Side-chain replacements in a nanobody against a nuclear transport factor 2 family protein

The target was a nuclear transport factor 2 family protein from an Actinomycetes bacterium.

Target sequence: MATTEAATAREAITATVQQYIDGASSGDAAKLKDAFHPDAWMFGSVGGQRMDMPITQMIDLVVEQPLGSGGAYEARITSIEQEGDAATVRLEETGAWGSVSFVDFFSLAQIDGSWKIVGKTFVHTGGELPGT

Starting nanobody, numbered sequentially along the chain: QVKLEESGGGLVQAGRSLRLSCAASEHLLNLSKMGWFRQAPGKERESVAVILILAGRTSYADSVKGRFTISRDNAKKTLYLQMNSLKPEDTAVYYCAARRSVRSPSYSWGQGTQVTVSS

Here is the predicted structure of the unmutated complex.
């Protein structure tokens, strides 16, 4: 049985990841900046090509090209592991830019009273970037 | 900051095809938008075809719709323009352009490649 503090942490972690989902879907820079620590990085690949960049660069790309722009973007948290002020989250994304799928692994920390994503790794699991 | 180099231009008879290439100095996935522009003598530079690198949406000038196709090969860091059914009015210097993000909305430009279509 989870403690009340663990349940509250789970809710806060979920809220942080939901800010990512909403911000990525609509291209909302403020939501994305709220979800991520400003020094966070993203590492992963799409179609065999690396996308390894500071989160501020990822935010700029997503604001111009929101994952939800194809009208089919959905995301689902599939696991949360938390110990004290540290956590990891697995997220499944489908329908990015219409048809691309990813799995994301987030590393989170509680910093100054709020949960922030400090790292994102991801893998391309389906669909191809349109127009290739 | 991104360097772009066009190739594939030349003299071609009307009704024939050419394929332009643009080599980029970095991964295309670091760029948000790329495109081809052209400038004929005495005219202003005009957009020909644009592509959003992640979303894949394309836009074409009305004068080239159905004849020109923009595409890219991310592994080769290369943007393409396939130009079919060329007309004398397509004669111009063609420029590759790239824009990194909404924070850097100015295009970086290649040096251009001449396309001349003879009748």
């Amino acid at each position: 049985m989870a403690t009340t503090e663990a349940a509250t942490a789970r809710e806060a972690i979920t809220a942080t990841v939901q800010q990512y989902i909403d911000g990525a879907s609509s291209g909302d820079a403020a939501k994305l900046k709220d979800a991520f620590h400003p020094d966070a990085w993203m590492f992963g690949s799409v179609g065999g090509q690396r996308m390894d960049m500071p989160i501020t660069q990822m935010i700029d790309l997503v604001v111009e090209q929101p994952l939800g722009s194809g009208g089919a973007y959905e995301a689902r948290i599939t696991s949360i592991e938390q110990e004290g002020d540290a956590a990891t989250v697995r997220l499944e994304e489908t329908g990015a830019w219409g048809s691309v799928s990813f799995v994301d692994f987030f590393s989170l920390a509680q910093i100054d009273g709020s949960w922030k994503i400090v790292g994102k790794t991801f893998v391309h699991t389906g669909g191809e970037l349109p127009g290739t | 900051q991104v360097k772009l180099e066009e190739s594939g231009g030349g003299l071609v008879q009307a009704g024939r095809s050419l394929r332009l290439s643009c080599a980029a100095s970095e991964h295309l996935l670091n760029l948000s938008k790329m495109g081809w522009f052209r400038q004929a003598p005495g005219k202003e530079r005009e957009s020909v075809a644009v592509i959003l690198i992640l979303a894949g949406r394309t836009s074409y000038a009305d004068s080239v719709k159905g004849r020109f196709t923009i595409s890219r090969d991310n592994a080769k860091k290369t943007l393409y323009l396939q130009m079919n059914s060329l007309k004398p009015e397509d004669t111009a210097v063609y420029y590759c352009a790239a824009r990194r993000s909404v924070r850097s909305p100015s295009y970086s430009w290649g040096q251009g490649t001449q396309v001349t279509v003879s009748s």

The structures and binding effects described here, however plausible, were computed and not measured.

The first step changed the binder's S to G at position 32 in CDR1 and R to D at position 57 in CDR2. It ranked better than the start and became the incumbent, the design on which further replacements were made. G32 kept a backbone hydrogen bond to target Q65 but gave up serine's bond to target E64, and D57 lost arginine's bond to the target S69 backbone. In exchange, binder H27 bonded to target Q49 and binder L54 reached target L61, so the loops may have settled into a better fit.

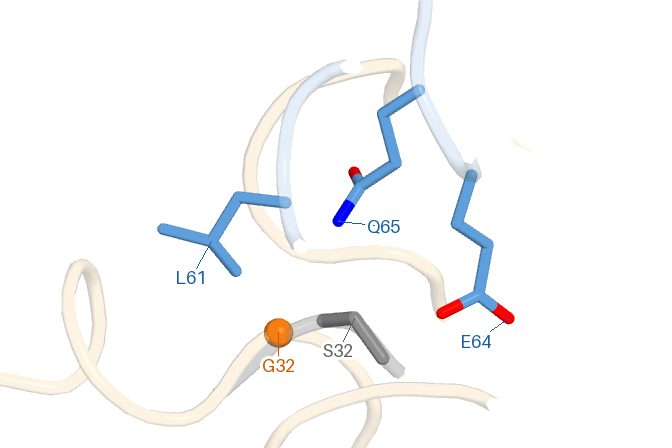
S to G at position 32, with the old side chain gray, the new residue orange and target L61, E64 and Q65 blue. Each close-up shows one of several predicted models, with close polar atoms joined by dashes; some don't hold up in repeat predictions, and the text doesn't count them.

Next came S to G at position 101 and R to S at position 103, both in CDR3. The pair scored above the incumbent and was kept. G101 only grazed target D60 and E64. R103 had formed a salt bridge with D60, but it also lay near the positive target K33. S103 hydrogen-bonded to D60 through both backbone and side chain, plausibly holding the acid without that repulsion.

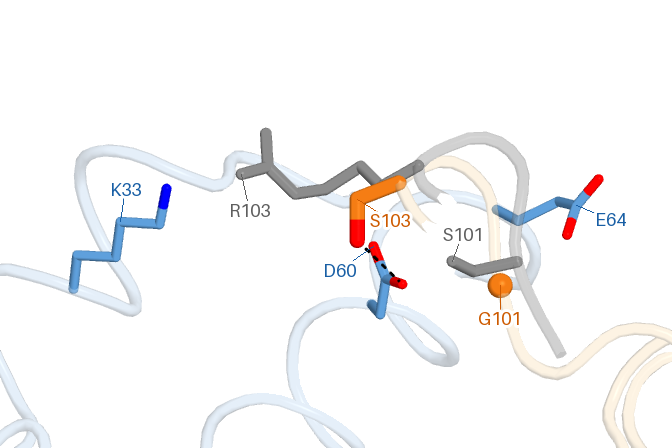
R to S at position 103 and S to G at position 101, with target K33, D60 and E64.

Step three combined G to T at position 32, R to P at position 100 and S to G at position 103, and ranked far worse. T32 lay against target L61 instead of bonding to target Q65, P100 made no lasting contact, and G103 lost both bonds to target D60. Binder L29 and N30 also lost contacts, suggesting a wider disturbance.

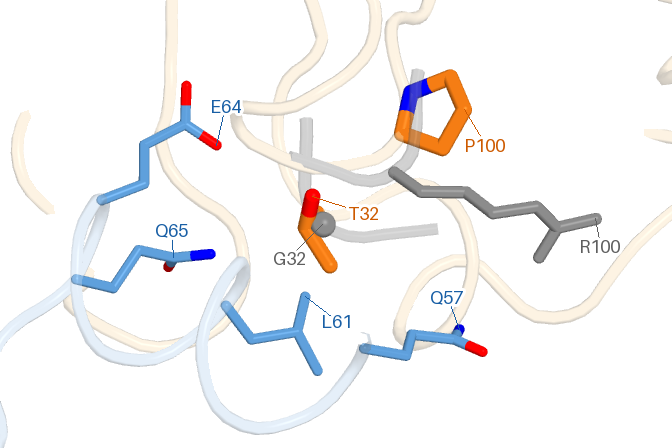
G to T at position 32 and R to P at position 100, with target Q57, L61, E64 and Q65.

Replacing L with F at position 54 and S with L at position 104 was expected to reduce affinity. F54 kept leucine's contacts with target M51, L61, Q65 and W97 and added L129, while L104 found no steady partner. However, binder L29 left target M51 and binder N30 lost its bond to target Q57, so the ring may have displaced its neighbours.

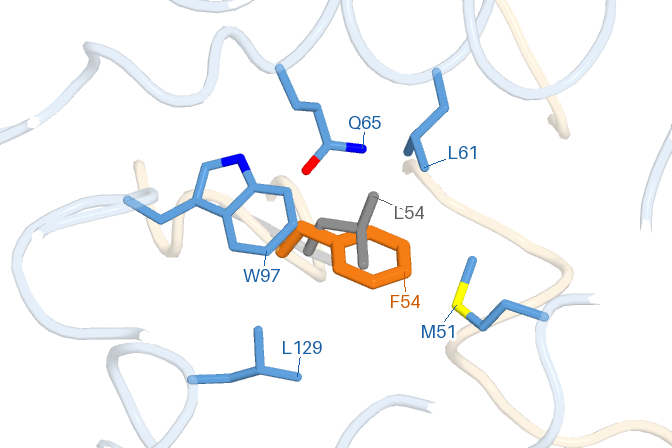
L to F at position 54, with target M51, L61, Q65, W97 and L129.

The fifth step made A to L at position 55, G to R at position 101 and S to R at position 104, and scored below the incumbent. L55 reached target W97 and P130, R101 formed a salt bridge with target D60, and R104 stayed free. Binder positions 32 and 55 both lost their backbone bonds to target Q65, which perhaps outweighed the gains.

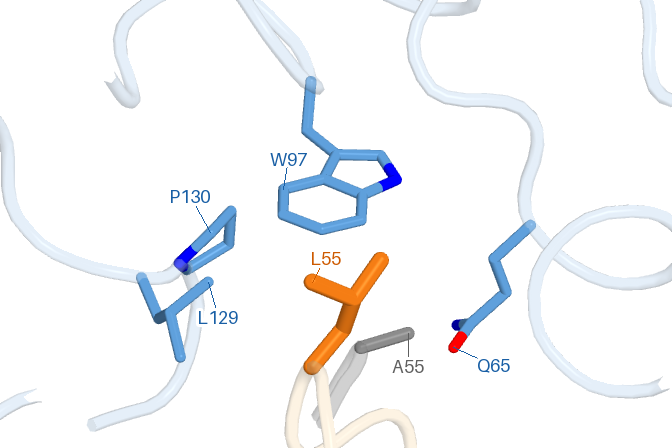
A to L at position 55, with the old binder laid onto the new pose beside target Q65, W97 and P130.

With L to N at position 52 and G to Q at position 101, the design was far less likely to bind, by the model. L52 had rested against target E64 and Q65, and G101 had sat at the edge of the same target helix. The variant could not be placed reliably, so there were no new contacts to explain the drop.

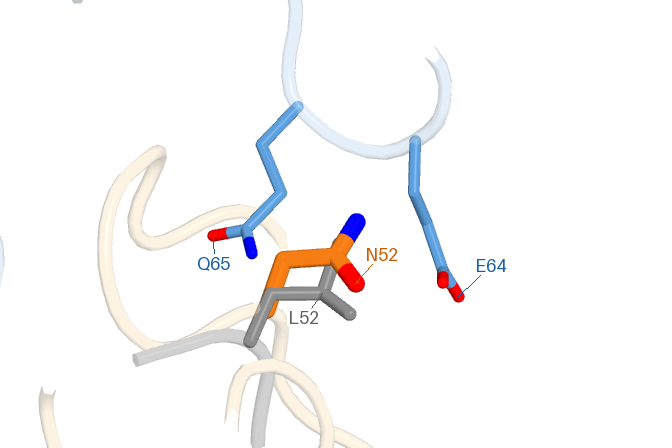
L to N at position 52, with target E64 and Q65.

Step seven, L to R at position 52 and S to L at position 103, ranked worse. R52 bonded to the target E64 backbone, and L103 touched target D60 and V63 but could not supply serine's side-chain bond to D60. Binder L54 also withdrew from target M51 and L61, so either polar or hydrophobic losses could have been responsible.

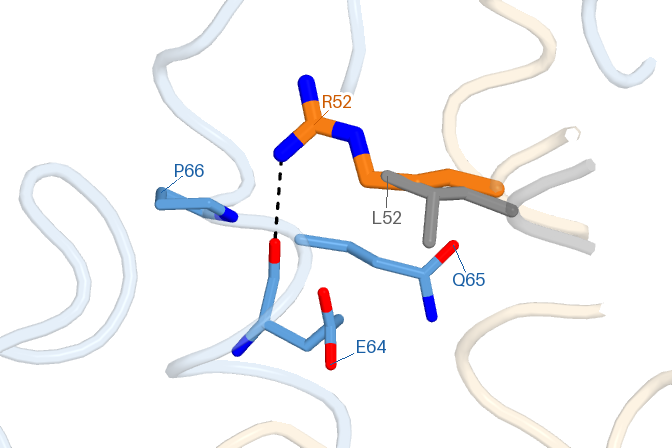
L to R at position 52, with target E64, Q65 and P66.

Changing L to Y at position 29 and L to K at position 54 scored far below the incumbent, and no dependable complex emerged. L29 had covered target V46, Q49 and M51, and L54 the adjoining patch around target L61 and W97. A bulky phenol and a charged amine were probably poor matches for that largely nonpolar surface.

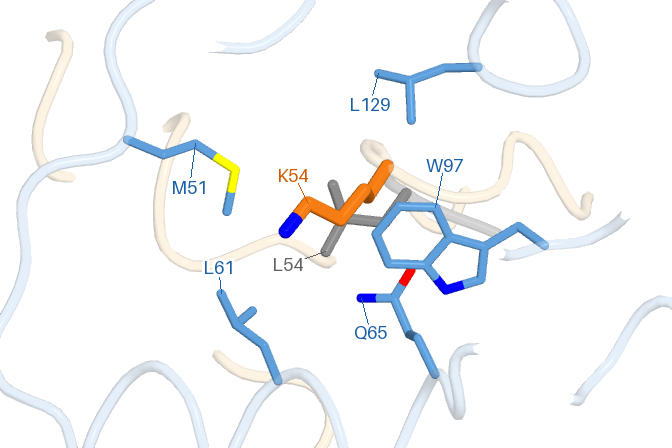
L to K at position 54, laid onto the earlier pose beside target M51, L61, Q65 and W97.

The ninth step brought together A to L at position 55, G to A at position 101 and S to G at position 103. It ranked far worse, and its binding geometry was uncertain. L55 and G103 had earlier accompanied lost bonds to target Q65 and D60, respectively, so both anchors may have weakened at once.

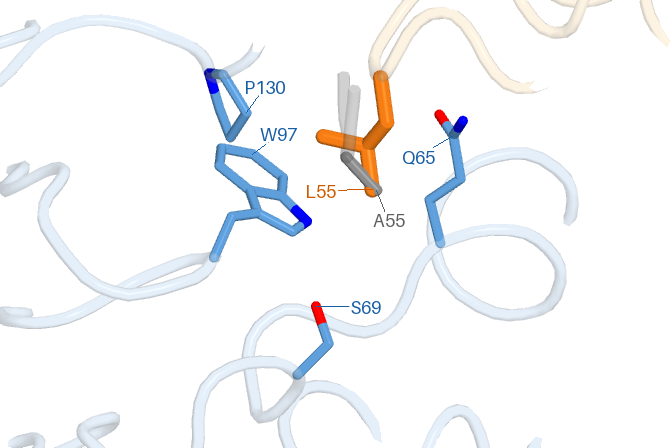
A to L at position 55, with target Q65, S69, W97 and P130.

Three replacements, H to Y at position 27, G to L at position 32 and L to W at position 54, were expected to reduce affinity greatly. Y27 met target R50, and W54 kept most of leucine's partners. L32 touched target L61 and E64 but, like threonine before it, lost the backbone bond to target Q65. Position 32 apparently had little room for a larger side chain while making that bond.

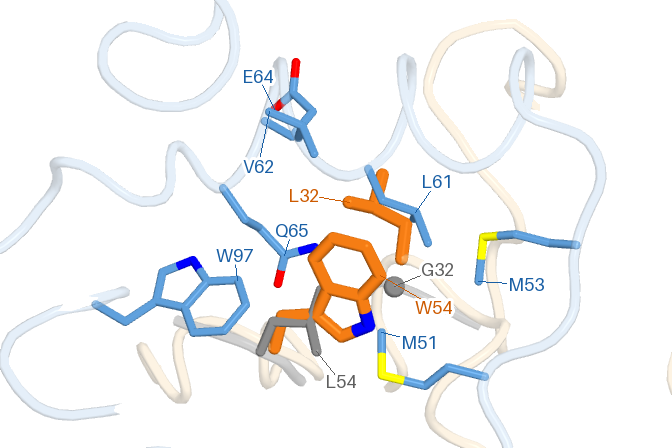
L to W at position 54 and G to L at position 32, with target M51, L61, E64, Q65 and W97.

Step eleven introduced L to I at position 54, A to F at position 55 and G to A at position 101, and scored far below the incumbent. L54 and A55 had both held target Q65 through backbone bonds. A beta-branched residue beside a large ring might have distorted that turn, but there was no trustworthy structure to check.

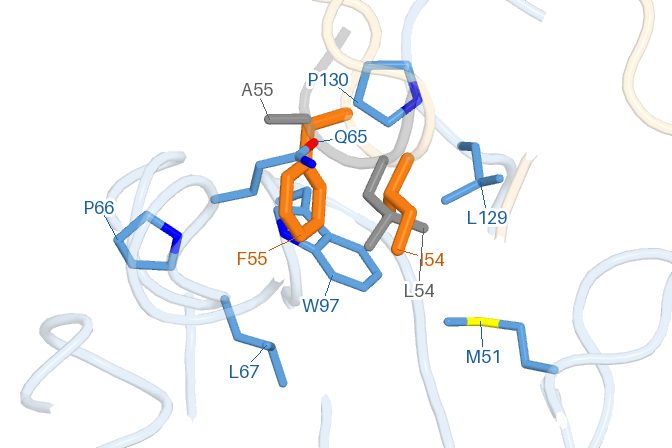
L to I at position 54 and A to F at position 55, laid onto the earlier pose beside target M51, Q65 and W97.

Still building on step two, step twelve made D to T at position 57, R to Y at position 100 and V to K at position 102. It was expected to enhance affinity and became the incumbent. T57, like the aspartate, had no steady contact, and Y100 only brushed the target. Where valine had made glancing contact, K102 formed a backbone bond to target D60 and lay along target E64. Binder I53 also gained a backbone bond to target Q65. Lysine plausibly suited this acidic helix, although no salt bridge from it appeared and its effect was not isolated.

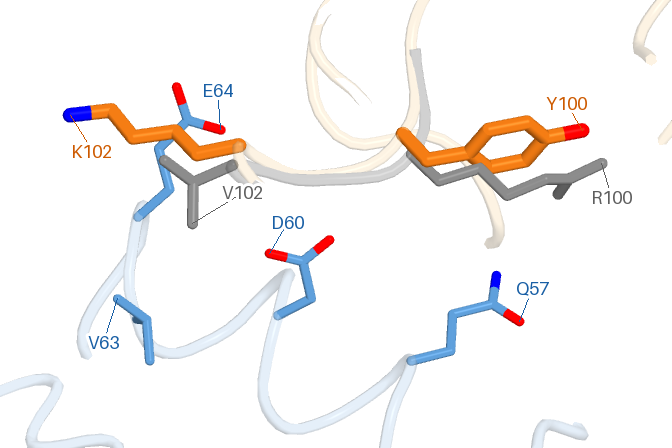
V to K at position 102 and R to Y at position 100, with target Q57, D60, V63 and E64.

G to S at position 56 with S to D at position 103 ranked worse than this new incumbent. S56 settled against target P130, and binder N74 gained bonds nearby. D103 kept the backbone bond to target D60 but exchanged serine's side-chain bond for a like charge beside that acid, a likely penalty.

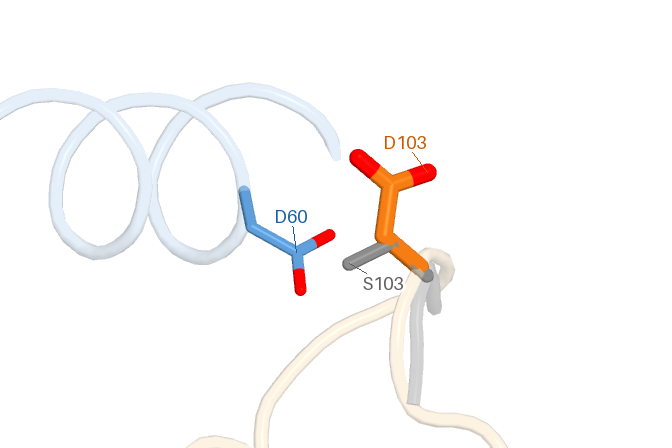
S to D at position 103, with target D60.

Step fourteen paired N to G at position 30 with L to Y at position 54, leaving the design less likely to bind, by the model. G30 retained the backbone bond to target Q57, and Y54 kept all of leucine's partners while adding target L129. The contacts did not explain the decline.

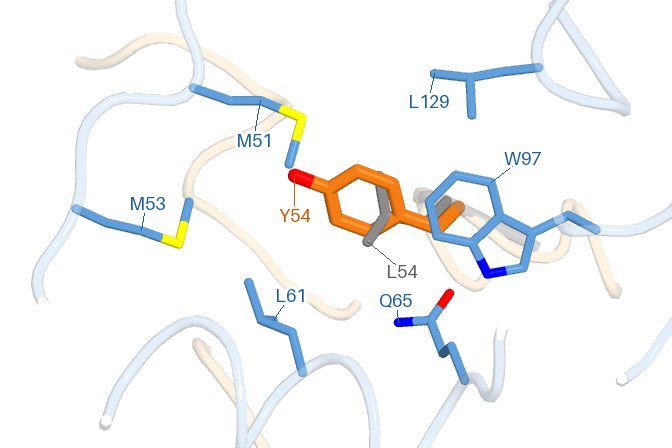
L to Y at position 54, with target M51, L61, Q65, W97 and L129.

Replacing G with M at position 56 and G with R at position 101 scored far below the incumbent and gave no convincing placement. G56 had skimmed target P130, and G101 had by then acquired a backbone bond to target D60. Either site may have depended on glycine's small size or flexibility.

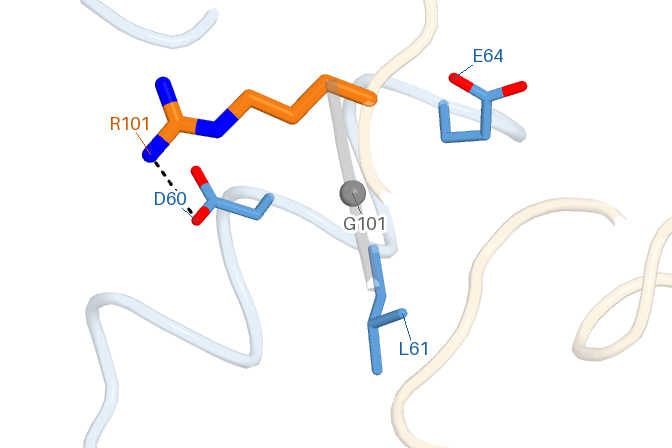
G to R at position 101, with target D60, L61 and E64.

In step sixteen, L to F at position 29, L to E at position 31 and L to D at position 52 together ranked far worse. The prediction settled on no clear binding mode. L29 had covered the target strands, L31 had lain near target L61, and L52 had leaned on target E64 and Q65. Adding two acids near an already acidic helix probably hurt, though the ring may have contributed.

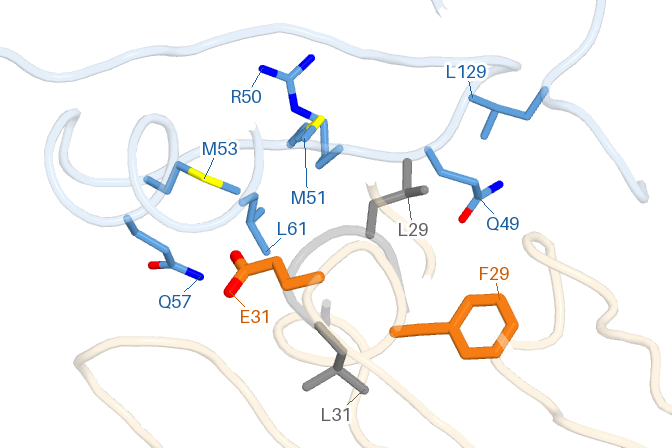
L to F at position 29 and L to E at position 31, laid onto the earlier pose beside target Q49, M51 and L61.

Changing L to F at position 52 and L to M at position 54 was expected to reduce affinity. Both residues kept their target partners, but the backbone bonds from binder I53 to target Q65 and binder G101 to target D60 disappeared. Side-chain shape seemed to matter even when hydrophobic character was preserved.

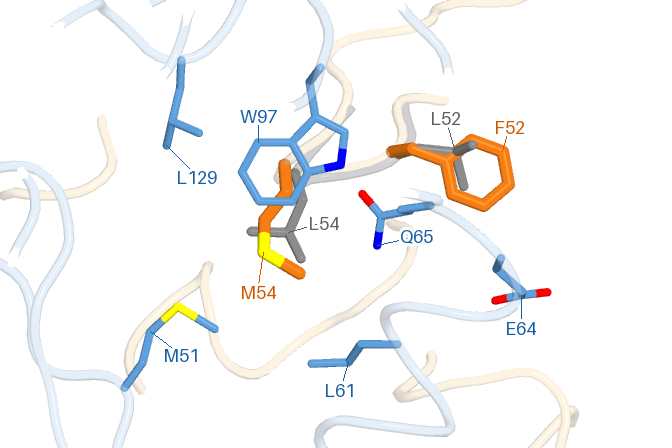
L to M at position 54 and L to F at position 52, with target M51, L61, E64, Q65 and W97.

The best design overall came from step twelve, carrying G32, T57, Y100, G101, K102 and S103. It ranked far better than the start, and its interface was predicted with confidence.

Final sequence: QVKLEESGGGLVQAGRSLRLSCAASEHLLNLGKMGWFRQAPGKERESVAVILILAGTTSYADSVKGRFTISRDNAKKTLYLQMNSLKPEDTAVYYCAARYGKSSPSYSWGQGTQVTVSS

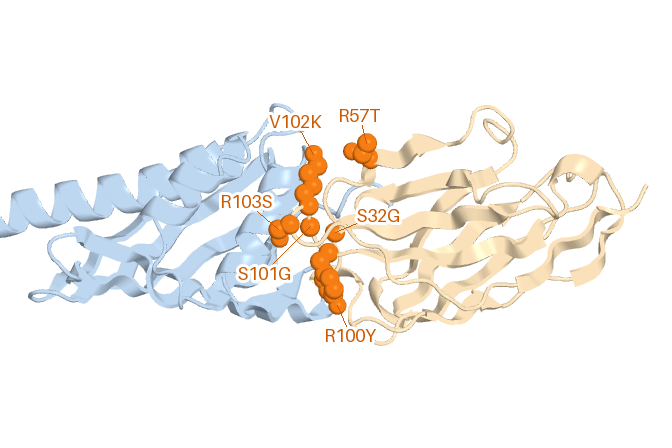
The final complex, with the target pale blue, the binder pale orange and side chains that differ from the start as orange spheres.

Against this target, the predictions favored leucine at three binder positions: 29 on target V46, Q49 and M51, 52 on target E64 and Q65, and 54 on target M51, L61, Q65 and W97. Every variant that replaced one of them ranked worse, although always with other replacements present. They also favored backbone bonds from binder G32, I53, L54 and A55 to target Q65, with small residues at binder positions 32, 55 and 56.

In CDR3, the preferred combination was a flexible G101, a positive K102 and a small hydrogen-bond donor in S103, all making backbone bonds to target D60. Binder R99 added a salt bridge to target E64, binder N30 a backbone bond to target Q57, and the binder's framework R72 bonds to the backbone of target P130 and G131. The predictions argued against bulk at the small positions, polar or charged substitutes for the leucines, and acids facing target D60 and E64. Extra side-chain contacts generally did not help when existing backbone bonds were lost along the way.